# Shaping a minibinder against a bacterial peroxiredoxin

The target is a bacterial thioredoxin-dependent peroxiredoxin.

Target sequence: MAEIALGKKAPTFTAKNAQGESVKLADLVGKEGLVLYFYPRDMTPGCTTEACDFRDNFQRLKKLGYNVIGISKDTTKSHQKFIEKEGLNFDLISDETGEICEKYGVWREKTFMGKKAMGIVRSTFLLDSSLKIKKIYDSVKVKGHVEEIIKDIQELK

Starting binder sequence: NNEIEEGEELVLRAKDDKGREVILYAKRDKGIIEYAVMVIDKRKGTMLFYEGEADNIRQLIEHLRQLRKLNPKARELFKRLIRKLIEKFRNQ

Structure prediction before any mutation:
Amino acid sequence: MAEIALGKKAPTFTAKNAQGESVKLADLVGKEGLVLYFYPRDMTPGCTTEACDFRDNFQRLKKLGYNVIGISKDTTKSHQKFIEKEGLNFDLISDETGEICEKYGVWREKTFMGKKAMGIVRSTFLLDSSLKIKKIYDSVKVKGHVEEIIKDIQELK
Amino acid sequence: NNEIEEGEELVLRAKDDKGREVILYAKRDKGIIEYAVMVIDKRKGTMLFYEGEADNIRQLIEHLRQLRKLNPKARELFKRLIRKLIEKFRNQ
């Protein structure tokens, strides 16, 4: 099916945003590109920190021409609550079926201290204005991640 | 002994008589506490798996309190787990 690789177009999708509106990937891209990130679950500690880091730096990314979109398997109602609680200034996409997560290869078996579970591997895809993948951040550690993205965008110019 | 040491692994658990269990797995690797929390309900056949990172025990406790709010049916188990963690790393 769709290939995930640098220089290839990202898998397309249509899905519900936090307001329940159907949106397409192509309509989410900013003037220069899109930061598309996948996270395990709304309102958990790491996911809250990551979302708040993006929120706090959204104007920096917007000035660079990049929109920010988060994706998880949570419902639209959960996303709306998460946005309201944390004052997020970017949109979240609901992938309840997991189809988008599977297309992007982020729904995988995770192991920690010998314990296994399926889940979203925290990941970010940096897309250009043509939806081509410029960088893939796999198995993201939240601390410092948003600043790393900004540095990478600046170095691409 | 008031923090998880580099390379140290920690497993704490709490279970009730209704088939529920909450298990914390944690280790410090390269200065960061990496952890997972399993929330198990054997009668319903469900398991939730949360992963995270914390800078220290205080932050880990804060994260467990947040996860407790997301898991109201396991609230008492989270409280017991947090108490065990506080007692284990309390410094006199």

All structures and binding outcomes described here are computational predictions, not measurements.

## The binder's sheet and the target's lysines

The first variant is E51->I, on the binder's fourth strand, where E51 forms a salt bridge with target K110. In predicted binding, this variant is impaired relative to the starting design, which remains the current lead. I51 still rests against the lysine but cannot pair with its charge, and binder M38 loses contact with target K115. A hydrophobic side chain is probably a poor partner for this charged spot.

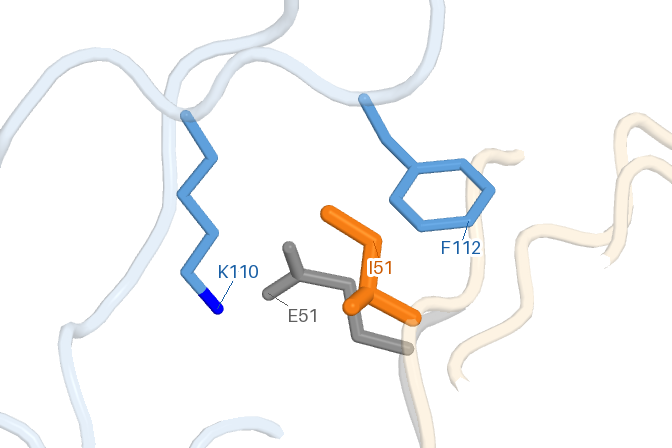
E51->I beside target K110 and F112, with the old side chain gray, the new one orange and target residues blue. The close-ups each come from a single predicted structure, whose polar contacts are dashed; a bond that most other predictions lack is treated as absent in the text.

Next comes V11->I/E34->Q/E53->D. Binder V11, on the first strand, grazes target M113, while E34 and E53, on the third and fourth, both form salt bridges with target K141. Set against the current lead, this variant is a weaker predicted binder. I11 gains contact with the methionine, but Q34 offers the lysine only a hydrogen bond, the shorter D53 has no stable partner, and binder Y50 leaves target R41. Losing both charge pairs may outweigh the added packing.

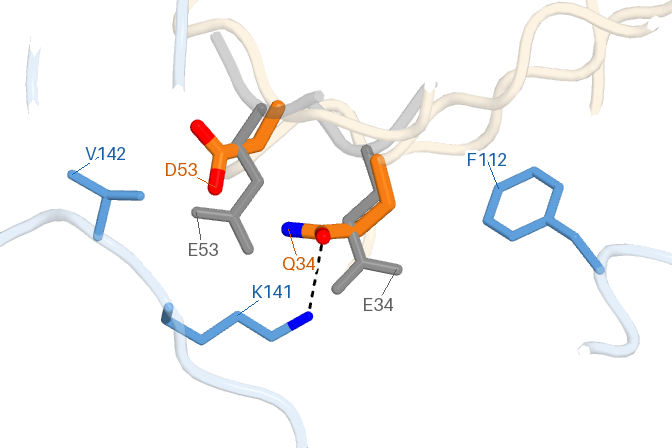
E34->Q/E53->D with target F112, K141 and V142.

In K27->M/A36->F/H63->I, binder K27 on the second strand starts against target F112 and M113, A36 on the third against target F112, and H63 on the first helix against target P45. Applied to the current lead, these changes strongly disfavor modelled binding. M27 loses target M113 and binder L67 loses target T44, although F36 and I63 keep their partners and binder F49 gains a backbone hydrogen bond to target R41. The bulky F36 may crowd the interface, but no change is tested alone.

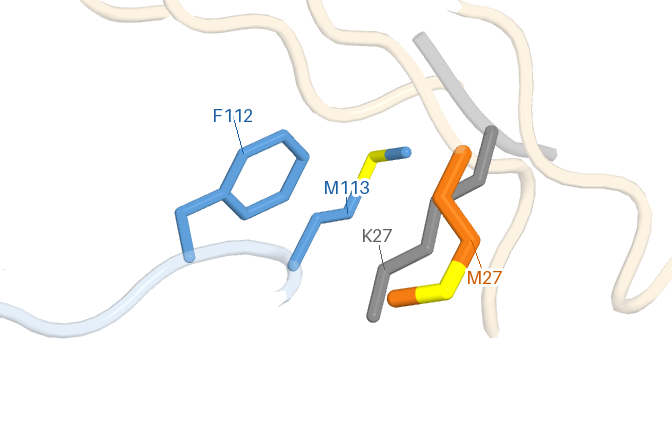
K27->M with target F112 and M113.

Y35->V/M47->Y/F49->I alters the third and fourth strands. Binder Y35 skims target P45 and F112, M47 skims target K116 and A117, and F49 sits against target A117. The calculations indicate that this set strongly disfavors complex formation. I49 leaves its partner, V35 and Y47 make only glancing contacts, and binder Y50, E53 and Q66 lose packing against target R41, K141 and P45, respectively. Contacts appear elsewhere, including a backbone hydrogen bond between binder T46 and target M118, suggesting a shift into a poorer fit.

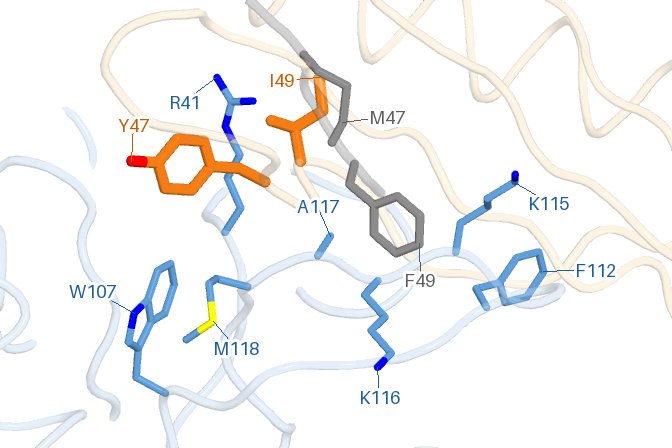
M47->Y/F49->I with target residues including R41, W107, A117 and M118.

## The margins of the interface

Y35->F removes only the hydroxyl from the binder tyrosine that brushes target P45 and F112. In this binder, the change reduces predicted binding. F35 keeps just the faint contact with target F112, and binder E53 loses its salt bridge to target K141. The direct contacts explain little, though the hydroxyl might help position the sheet.

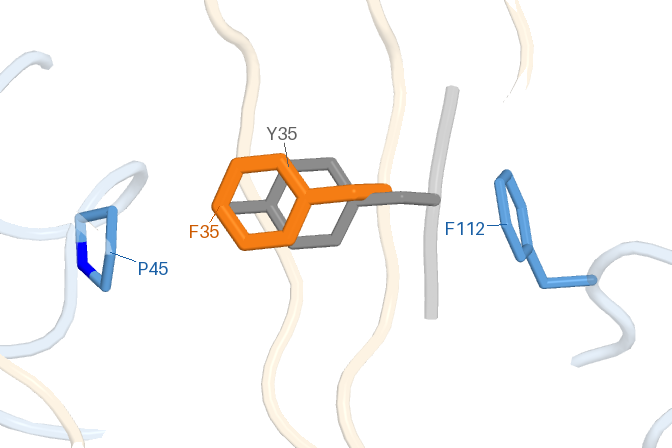
Y35->F with target P45 and F112.

D55->E lengthens an acidic binder loop residue that only just reaches target K143. In a word, the prediction is neutral, and the starting design stays the current lead. E55 makes the same marginal contact, so the extra length seems to offer nothing.

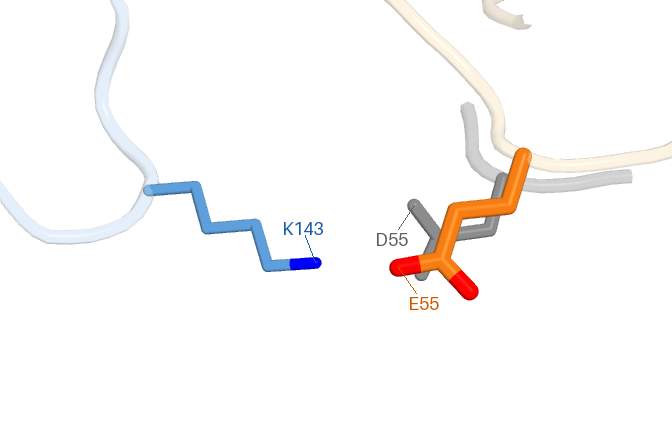
D55->E with target K143.

## Around target P45 and F112

In L48->N/G52->E/Q66->M, the fourth-strand residues begin with little to do: L48 grazes target R41, and G52 has no lasting contact. Binder Q66, on the first helix, lies against target P45. Predicted binding is improved, and this variant becomes the current lead.

E52 now reaches target P45 and hydrogen-bonds to the backbone of target G46. M66 keeps the proline contact, while N48 stays peripheral. Both the new hydrogen bond and methionine's nonpolar surface against the proline ring could help, but their contributions cannot be separated.

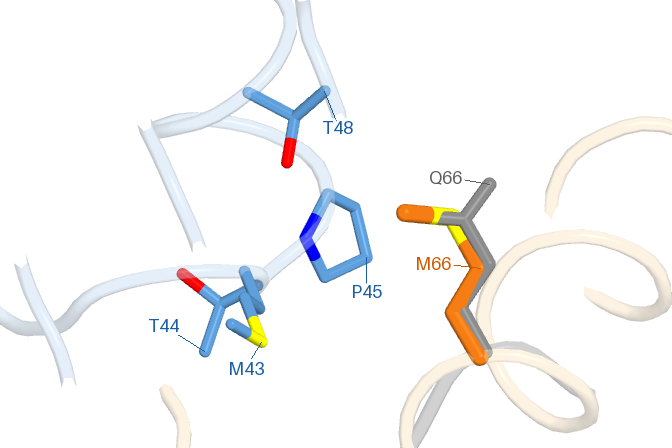
Q66->M with target M43, T44, P45 and T48.

Y25->L replaces a second-strand ring that lies against target F112, M113 and K115. Compared with the current lead, the variant is a stronger predicted binder, so L25 is carried forward. Leucine keeps the same partners, and the gain comes even though binder R13 now sits near the like charge of target K115. The smaller, nonpolar side chain may fit this patch more comfortably, although the contacts alone do not show why.

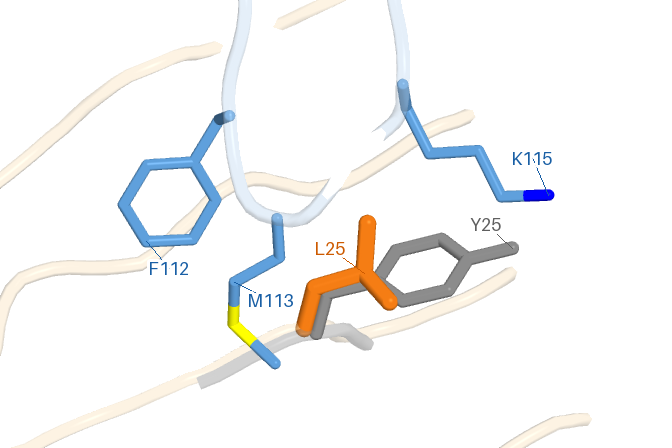
Y25->L with target F112, M113 and K115.

The next variant is L10->M/E52->Q/H63->W. Binder L10, on the first strand, brushes target M113. In the current lead, E52 hydrogen-bonds to target T44 and G46, and both E52 and H63 touch target P45. Together, the changes strongly disfavor predicted binding. Q52 trades those hydrogen bonds for one to the backbone of target P45, W63 stays on that proline, and M10 remains marginal. Tryptophan may be too large here, or glutamine a poor match for the nearby backbone.

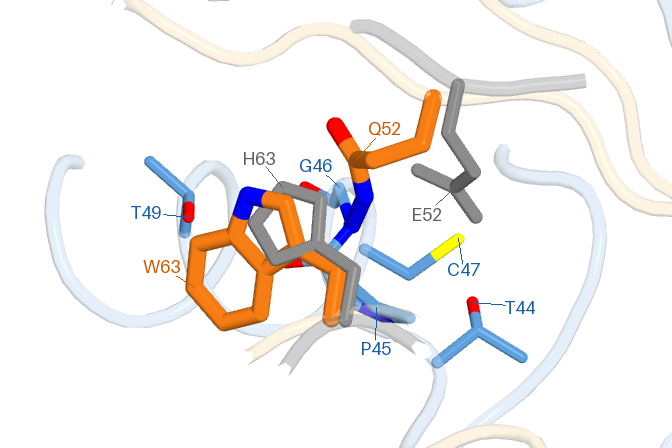
E52->Q/H63->W with target T44, P45, G46, C47 and T49.

## The helix at target M43 and the neighboring sheet

L10->G/E34->T/L70->T shortens binder L10, which skims target M113, E34, which leans on target F112, and the first-helix residue L70, which covers target M43 and T44. By calculation, the combination disfavors complex formation. G10 and T34 keep those contacts, but T70 retains only target M43. Less hydrophobic coverage is one possible cause, and glycine may also loosen the first strand.

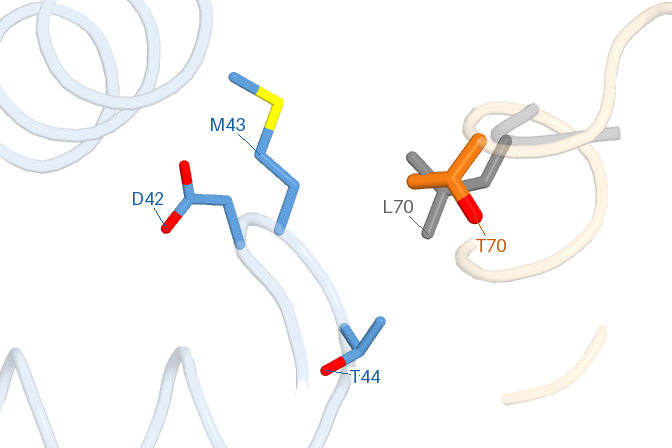
L70->T with target D42, M43 and T44.

L10->M/E51->M/L70->S changes the same two leucines, along with the glutamate paired with target K110. These changes reduce the binder's expected affinity. M51 lies against target K110 and F112 without a salt bridge, S70 makes no lasting contact, and M10 remains marginal. The polarity is plausibly mismatched twice, with a nonpolar residue facing a lysine and a small polar one facing a methionine.

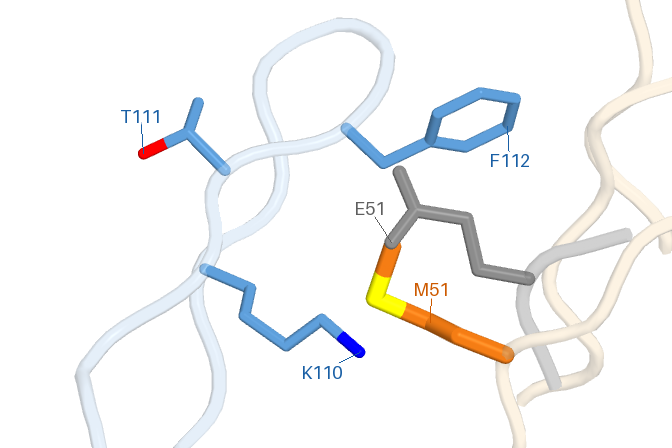
E51->M with target K110, T111 and F112.

L70->V alone trims the binder side chain that covers target M43 and T44. The one-word summary of the prediction is neutral, so the current lead keeps L70. V70 holds target M43, gives up T44 and gains a backbone hydrogen bond to target R41, apparently an even trade.

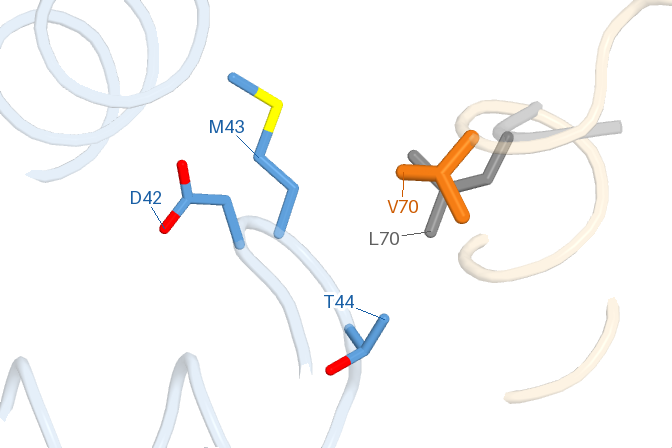
L70->V with target D42, M43 and T44.

In L25->M/A26->K/E51->D, binder L25 starts against target F112, M113 and K115, its strand neighbor A26 brushes the first two, and E51 pairs with target K110. In terms of predicted binding, the variant is severely impaired. It cannot be placed reliably on the target, so no contacts explain the result. One possibility is that a long, charged side chain at binder position 26 disrupts the fold.

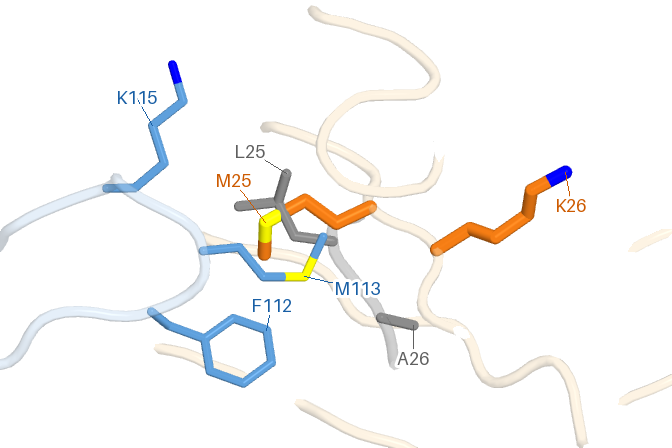
L25->M/A26->K laid onto the current lead's pose, with target F112, M113 and K115.

F49->V/L70->V/N91->L alters binder F49, against target A117, L70, against target M43 and T44, and N91, a loop residue with no stable target contact. Next to the current lead, this is a weaker binder in the model. V49 keeps its partner, V70 engages target R41 and M43, and L91 stays unengaged. Binder E52 even gains a salt bridge to target R122, so the contacts give no clear cause. Since L70->V alone is neutral, suspicion falls on the lost ring at position 49, though L91 may contribute.

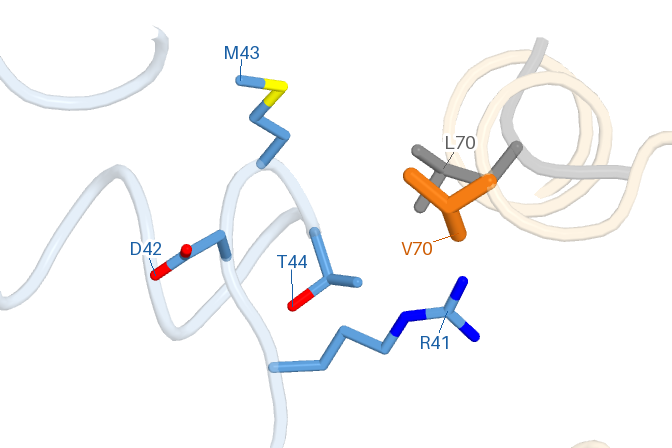
L70->V in the combined variant, with target R41, D42, M43 and T44.

V11->L/E51->Q/E52->A changes the binder valine near target M113, the glutamate paired with target K110, and the glutamate that meets target T44, P45 and G46. Applied to the current lead, the set is predicted to be binding-neutral, and it is not kept. L11 has no stable contact, Q51 moves against target F112, A52 only grazes target G46, and binder E53 gains packing on target K141. Neither replaced glutamate appears indispensable, although the new contacts may offset a loss.

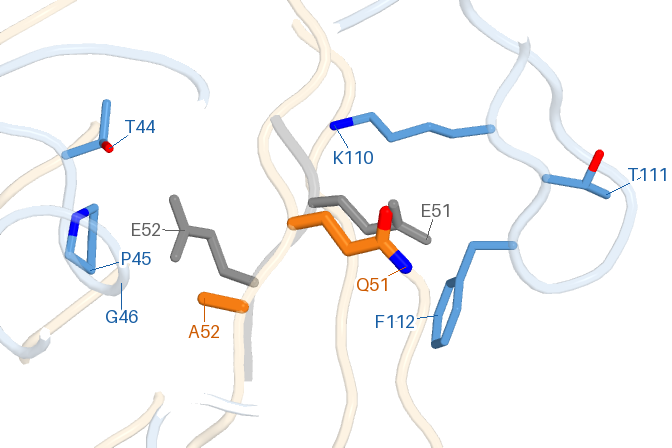
E51->Q/E52->A with target residues including P45, G46, K110 and F112.

M38->I/F49->M/E52->D involves binder M38, on the third strand against target K115, F49, against target A117, and E52, at target T44, P45 and G46. The calculations indicate that it strongly disfavors complex formation. I38 and M49 keep their partners, while D52 retains the hydrogen bonds and adds a salt bridge to target R122. However, binder Y50 and M66 lose target T44 and P45, respectively, and binder E53 trades its salt bridge for contacts with target G46 and V142. The shorter acid may pull the interface out of alignment, and losing the F49 ring may add to the cost.

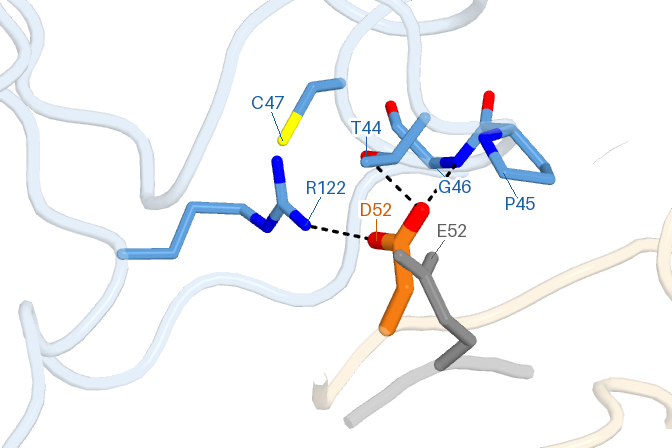
E52->D with target T44, P45, G46, C47 and R122.

In V11->R/M47->V/L70->V, binder V11 starts in light contact with target M113, M47 skims target K116 and A117, and L70 covers target M43 and T44. In this binder, the changes boost predicted binding, and all are kept.

R11 lies along target M113 and hydrogen-bonds to its backbone, V47 settles against target A117, and V70 again engages target R41 and M43. Binder F49 also extends its contacts to target K110 and F112. Because L70->V alone is neutral, the gain probably involves R11, V47 or both.

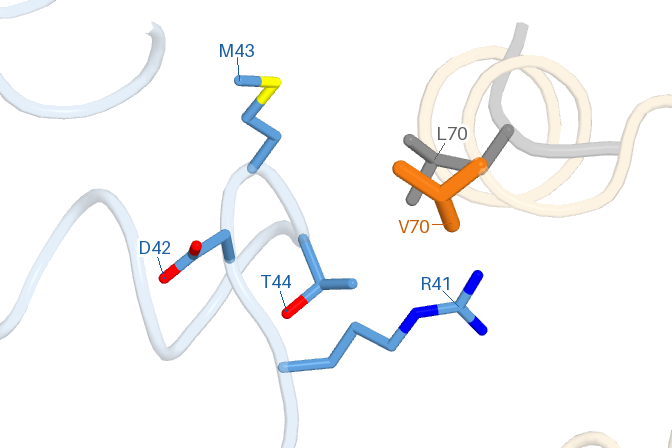
L70->V from V11->R/M47->V/L70->V, with target R41, D42, M43 and T44.

## The whole interface

The best design overall carries V11->R/Y25->L/M47->V/L48->N/G52->E/Q66->M/L70->V. It is predicted to bind far better than the starting design, and its interface is modelled with confidence.

Final binder sequence: NNEIEEGEELRLRAKDDKGREVILLAKRDKGIIEYAVMVIDKRKGTVNFYEEEADNIRQLIEHLRMLRKVNPKARELFKRLIRKLIEKFRNQ

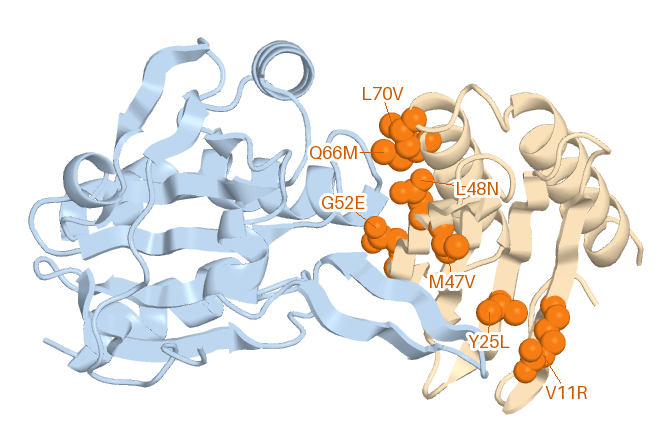
The final complex, with the target pale blue, the binder pale orange and side chains that differ from the start as orange spheres.

Around target F112, M113, K115 and A117, the predictions favor a closely fitting, largely nonpolar sheet surface. Leucine at binder position 25 has the clearest support, since it helps on its own. It is accompanied by a small A36, the long K27 and M38, and an aromatic F49, whose replacements all occur in poorer variants. Binder R11 and V47 extend this surface and are favored as part of a combination.

Along target R41 to G46, the predictions favor binder Y50 and a helix face of H63, M66, L67 and either leucine or valine at position 70. Binder E51, E52 and E53 complement target K110, R122 and K141, respectively. Glutamate suits these positions, although a variant with Q51 and A52 is tolerated.

The predictions argue against a hydrophobic residue at binder position 51 and against removing the Y35 hydroxyl. With less certainty, because the changes come in groups, they also disfavor shortening those glutamates to aspartate, placing large rings at 36 or 63, putting lysine at 26, and using a small polar residue at 70.